# Nanobody design against a Geomonas DUF4160 protein

Target, a DUF4160 domain-containing protein from Geomonas: MPIISMFFGVIVYMFSHEEKGPSPPHVHAAYGDDYAIFSIQDGVLLEGKLPENKQILVQAWIEIHKEDLQADWCLAVSGQTPLPIKPLD

Starting nanobody (VHH): QVQLVESGGGLVQTGGSLRLSCAASGRYDHIMAMGWFRQAPGKEREFVSSIRMIDGRTFYANSVKGRFTISRDNAKNTVYLQMNSLKAEDTAVYYCAASTEWLKDLRLEEKYAYWGQGTQVTVSS

The two are predicted to dock like this:
Amino acid sequence: MPIISMFFGVIVYMFSHEEKGPSPPHVHAAYGDDYAIFSIQDGVLLEGKLPENKQILVQAWIEIHKEDLQADWCLAVSGQTPLPIKPLD
Amino acid sequence: QVQLVESGGGLVQTGGSLRLSCAASGRYDHIMAMGWFRQAPGKEREFVSSIRMIDGRTFYANSVKGRFTISRDNAKNTVYLQMNSLKAEDTAVYYCAASTEWLKDLRLEEKYAYWGQGTQVTVSS
């Protein structure tokens, strides 16, 4: 379970060994006991919930690093480990 | 599917120590939590300790707090249970369990879909 970034108490991670399927490219985010899944392409919340201010931070970070996240998704689908991405700071 | 294999059980005297290991294989990549449960003869299986794999948050049953320590090695996909100051009441079959769900409370047995076959721990006087 690779962590690809951490900022403002949020842990962002992407599973290795993702399978191609109907799910869009996505990232997982955890904040305390809360958890959510966000689309890489448009930052839309796909599942779960974070506090609103943390959701905004994750969505901004996704937009800033969209190309790197898309590359990490390709690694994950090919059975490789996604690389770390610069945190939001 | 996820396979779990426990090891490290055995016979030990009261006050002694053991370290249990649980190695995950198969599709372990999606495991969000791992934990230990135990069952003494004639009793229901009970929670011992658990750890959330992403952030390392730990939970302990009150009966083992301060004596048992759960830890993880994500590189080896393995969790450990260090059991110190063992008592006769700790005698049981210890089971490793795993969940692929995000859990707020890692103590709930019904949330764990994958189970090992168990390892016997016997504490004698």

Numbering is sequential along each chain rather than by an antibody scheme. The target site comprises strand residues I11, Y13, A30, D34 and Y35 and loop residues M1, I3, F15, S16, H17, E19, G32 and D33, so it offers both nonpolar surface and acidic side chains. At the start, binder H30, M32 and I54 cover much of the nonpolar part. Binder R52, R57 and K104 pair with the target's aspartates, and W102 lies against target A30, D33, D34 and Y35.

All structures here are computed, and every gain or loss in binding is a prediction rather than a measurement.

Round 1. S99D changes a CDR3 serine that has no steady contact with the target. The variant ranks lower than the starting design and is not kept. Its complex cannot be modelled with confidence, and the contacts do not explain the loss.

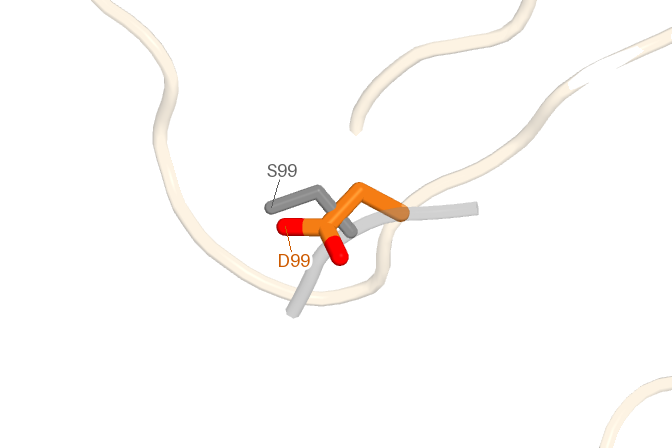
S99D, with no target residue near enough to draw; close-ups show the old side chain in gray, the new one in orange and target residues in blue. Each close-up shows one of several predicted models, with close polar atoms joined by dashes; the text counts only contacts that most of the models share.

Round 2. In D29S/R57T/K104R, binder D29 (CDR1) only grazes target M1, F15, S16 and H17. R57 (CDR2) has a salt bridge to target D33, while K104 (CDR3) rests against D33 and pairs with D34. The predicted effect is strongly negative, and no reliable pose emerges. Two ion pairs are altered together with a peripheral residue, so no one replacement can be blamed.

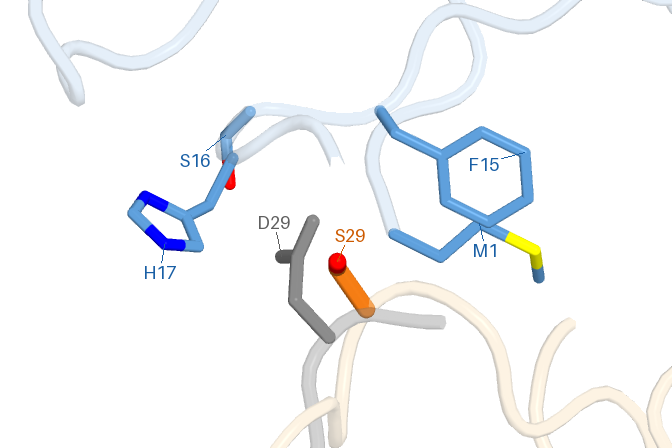
D29S beside target M1, F15, S16 and H17.

Round 3. R27S/D29I/R52K alters binder R27 (CDR1), which brushes target E19, along with D29 and R52. The last, in CDR2, forms a salt bridge with target D33 and a hydrogen bond to the G32 backbone. The variant is far inferior by the score, and its placement is uncertain. Lysine keeps the charge at 52 but may not reproduce arginine's bonding geometry, and either CDR1 replacement could also contribute.

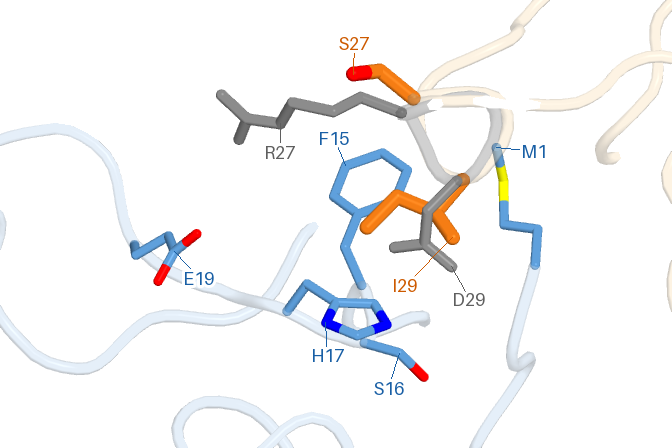
D29I and R27S near target M1, F15, S16, H17 and E19.

Round 4. K104F puts an aromatic ring in place of the lysine that lies along target D33 and pairs with D34. The result is expected to be a much weaker binder. No dependable complex is predicted. Phenylalanine cannot balance a carboxylate, so the likely cost is an ion pair traded for a nonpolar group beside two acids.

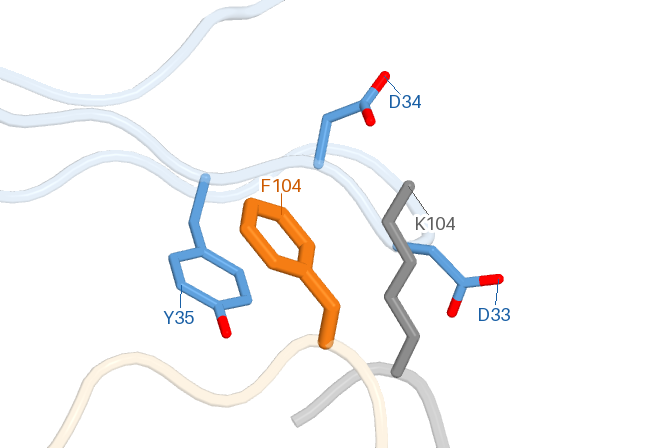
K104F with target D33, D34 and Y35.

Round 5. R52M replaces the arginine that bonds to target D33 and the G32 backbone. The design ranks lower, and the model cannot settle its position. Methionine is long and flexible but has neither the charge nor the hydrogen-bond donors, which suggests that arginine's polar tip matters here.

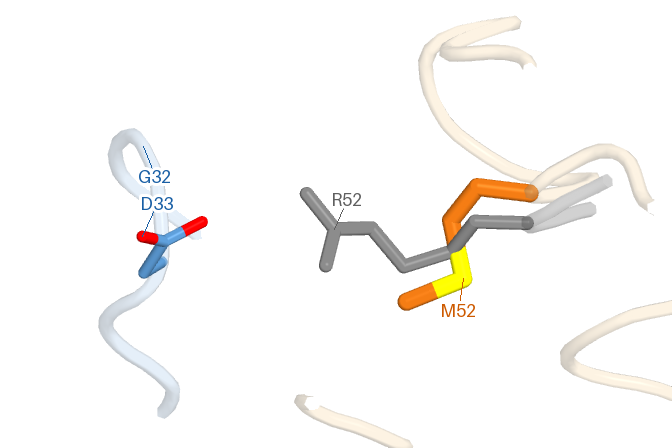
R52M next to target G32 and D33.

Round 6. D29L/R52Y/I54W again changes the peripheral D29 and the R52 that pairs with target D33. It also changes I54 (CDR2), which nestles against target M1, I3, I11 and Y13. The predicted effect is large and negative, with no trustworthy pose. Tyrosine removes the charge at 52 and tryptophan may be too bulky for the nonpolar patch, though their effects cannot be separated.

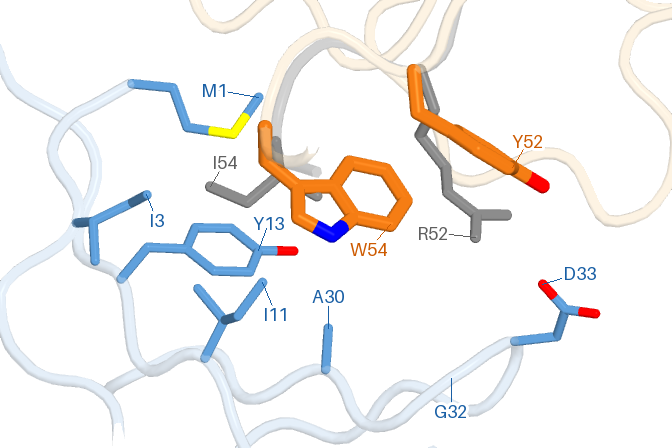
I54W and R52Y, overlaid on the earlier design's pose, with target M1, I3, I11, Y13, A30, G32 and D33.

Round 7. D29S/M53T/I54T puts small polar residues at binder D29 and M53 (CDR2), which both skim target M1, and at I54 on the nonpolar patch. The variant ranks far lower and has no well-defined placement. Threonine is branched like isoleucine but smaller and more polar, so poorer coverage of the patch is one plausible cause.

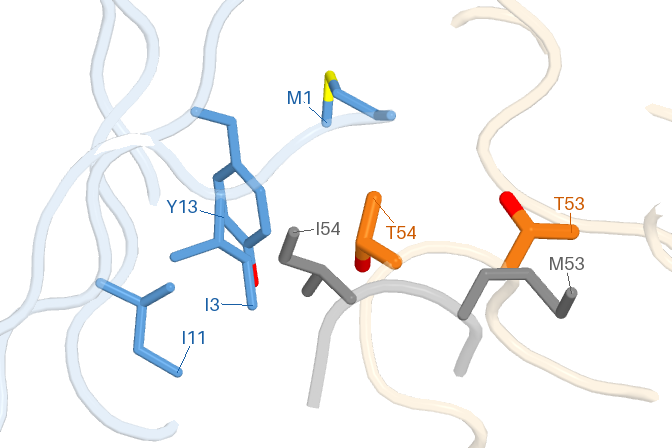
I54T and M53T near target M1, I3, I11 and Y13.

Round 8. D29E/I54Y/K104R lengthens the lightly contacting D29, swaps the I54 on the nonpolar patch for a ring, and exchanges the lysine paired with target D34 for arginine. This is expected to be a far weaker binder, and its modelled complex is unreliable. All charges are preserved, so side-chain size or shape is the likelier problem, at one position or several.

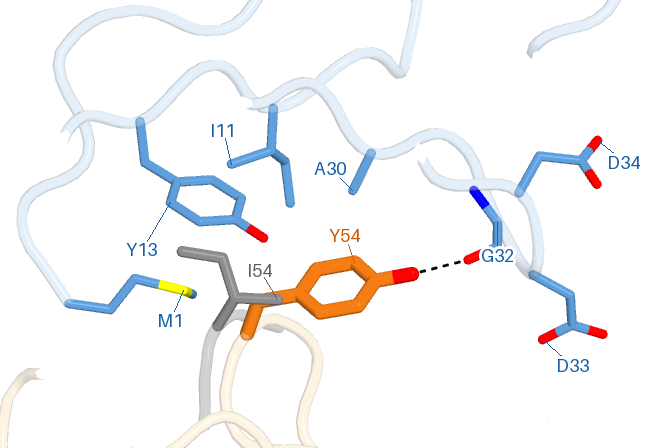
I54Y among target M1, I11, Y13, A30, G32, D33 and D34.

Round 9. D29Y changes only the aspartate at the edge of target M1, F15, S16 and H17. It is inferior by the score, so the starting design is still the running best. The new pose is uncertain, and the faint original contacts explain little. Aspartate may help shape CDR1.

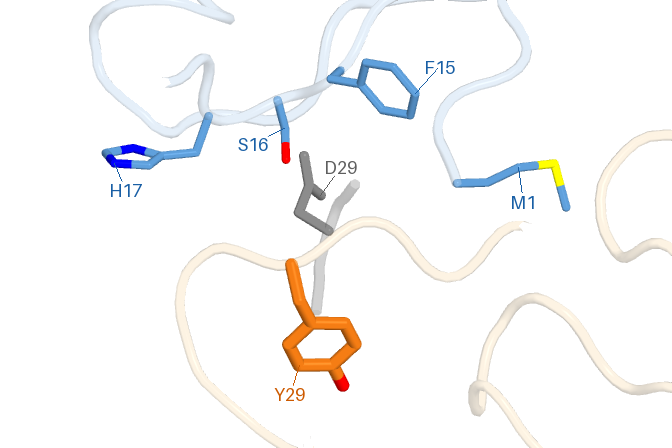
D29Y beside target M1, F15, S16 and H17.

Round 10. M32Q/R57L/A113S involves all three CDRs. Binder M32 lies against target M1, Y13 and F15, R57 pairs with target D33, and A113 has no lasting contact. The variant ranks far higher and becomes the running best.

Q32 keeps the contacts with target M1 and F15 and adds a hydrogen bond to Y13. L57 only grazes D33, S113 stays clear of the target, and binder W102 loses its contact with D34. Glutamine is close to methionine in length and can bond to a tyrosine hydroxyl, which may account for the gain, although it is not tested alone. The salt bridge from 57 is dispensable in this combination.

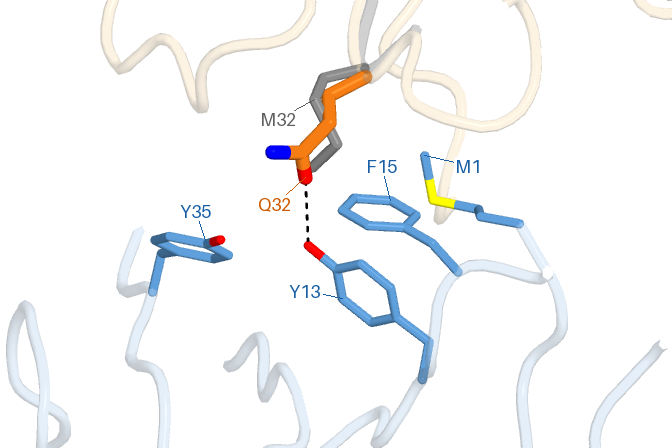
M32Q with target M1, Y13, F15 and Y35.

Round 11. I31V shortens a CDR1 side chain that has only marginal contact with target M1. The predicted effect is positive, and the replacement is carried forward. V31 is just as marginal, so its contacts offer no explanation, but the smaller residue may let the loop settle differently.

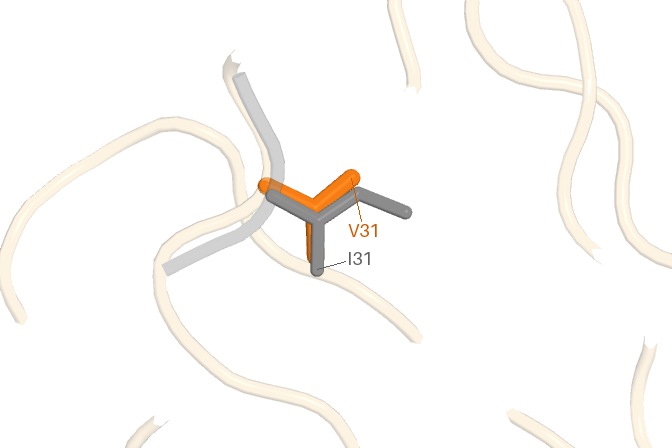
I31V, with no target residue close enough to be drawn.

Round 12. Q32M/R52G/I54T affects three direct contacts: binder Q32 with target M1, Y13 and F15, R52 with target G32 and D33, and I54 with the nonpolar patch. The design is far inferior to the running best by the score, and cannot be placed reliably. It gives up hydrogen-bonding groups, a charge and nonpolar bulk at once, any of which could matter.

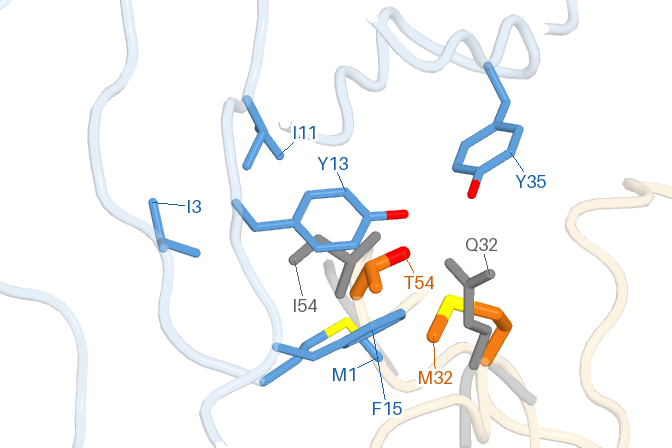
I54T and Q32M, superimposed on the earlier design's pose, with target M1, I3, I11, Y13, F15 and Y35.

Round 13. D29K/M53R/D55L changes binder D29, which in the running best hydrogen-bonds to target S16, including its backbone. M53 and D55 in CDR2 lightly touch target M1 and I11, respectively. The variant is expected to be a much weaker binder, and no credible pose is found. Lysine cannot accept hydrogen bonds as aspartate does, and the other two replacements may disturb CDR2.

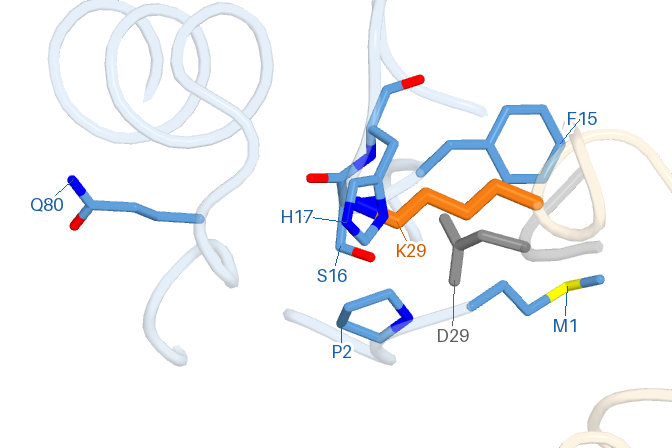
D29K, overlaid on the earlier design's pose, near target M1, P2, F15, S16, H17 and Q80.

Round 14. D29K/Q32L/R52D replaces the binder residues that bond to target S16, Y13 and G32/D33, respectively. It ranks far lower, with its position on the target unresolved. Leucine cannot hydrogen-bond to Y13, and an aspartate at 52 would probably repel D33, but the individual costs are unknown.

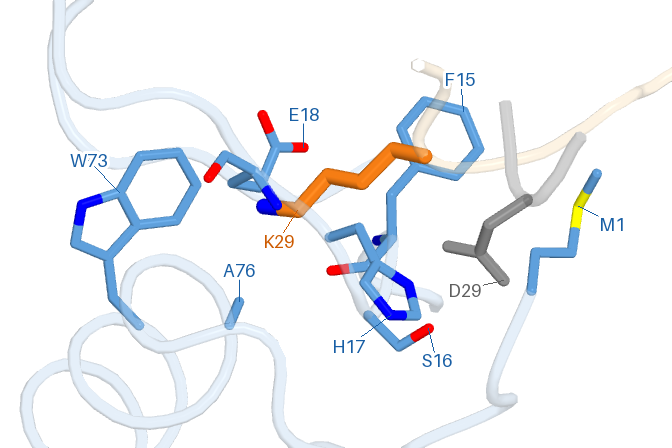
D29K, set on the earlier design's pose, with target M1, F15, S16, H17, E18, W73 and A76.

Round 15. In A33V/D55N/S99D, binder A33 (CDR1) and S99 have no persistent target contact, and D55 brushes target I11. The variant is superior by the score and becomes the running best.

N55 hydrogen-bonds to the target G32 backbone, while V33 and D99 make no steady contact. Binder L57 and F59 now rest against target D33. Binder H30 loses a hydrogen bond to the target H17 backbone, Q32 loses its contact with M1, and R52 loses its bond to G32. Asparagine supplies a donor and removes a negative charge near an acidic loop, a plausible but unisolated benefit. S99D ranks lower alone in round 1, so its effect either depends on context or is outweighed here.

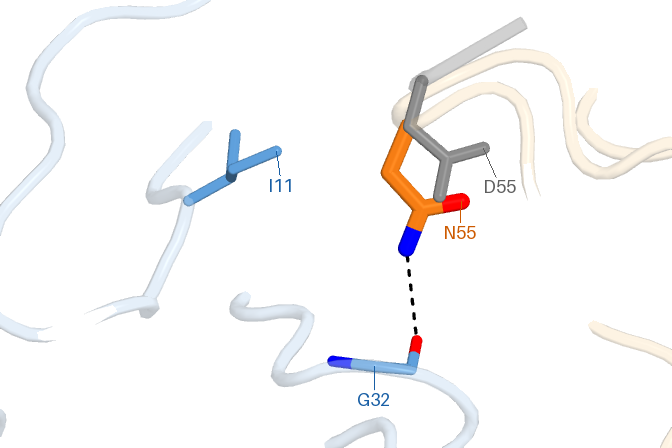
D55N with target I11 and G32.

Round 16. R27T replaces an arginine that by now forms a salt bridge with target E19 and a hydrogen bond to the H17 backbone. The predicted effect is strongly negative, and the variant is not kept. No secure pose remains, probably because threonine is uncharged and too short to reach these partners.

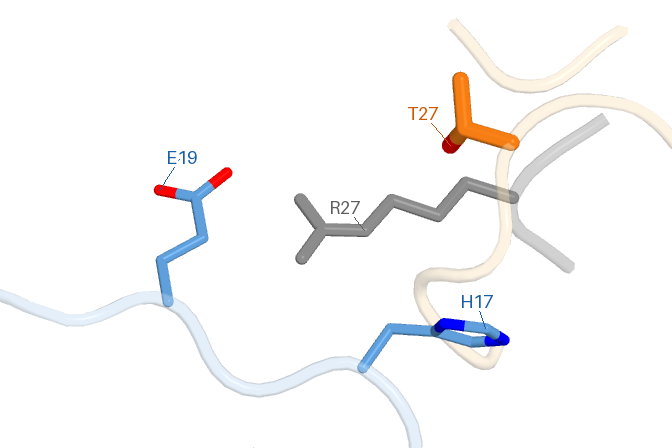
R27T, overlaid on the earlier design's pose, beside target H17 and E19.

The best design overall is that of round 15, carrying I31V/M32Q/A33V/D55N/R57L/S99D/A113S. It ranks far higher than the start, and its interface is predicted with confidence.

Final sequence: QVQLVESGGGLVQTGGSLRLSCAASGRYDHVQVMGWFRQAPGKEREFVSSIRMINGLTFYANSVKGRFTISRDNAKNTVYLQMNSLKAEDTAVYYCAADTEWLKDLRLEEKYSYWGQGTQVTVSS

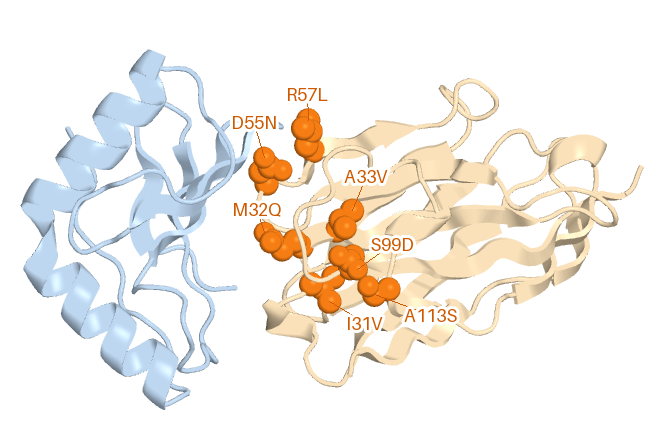
The final complex, with the target in pale blue, the binder in pale orange and side chains that differ from the start as orange spheres.

Against this target, the predictions favor arginines at binder positions 27 and 52, pairing with target E19 and D33. They also favor keeping K104, although its salt bridge to D34 is not among the final contacts. Nonpolar coverage comes from binder I54 on target M1, I3, I11 and Y13, from H30 on F15, and from W102 on A30, D33 and Y35, with L57 and F59 also against D33. Of these, H30, F59 and W102 are never varied.

Neutral amides at binder 32 and 55, bonding to target Y13 and the G32 backbone, belong to favored combinations, and valine is preferred to isoleucine at 31. Aspartate is best retained at 29, where the final contact is a backbone-to-backbone hydrogen bond with target M1. The predictions argue against removing the positive charge at 27, 52 or 104. They also disfavor aromatic residues or threonine at 54, though that evidence comes only from combined replacements.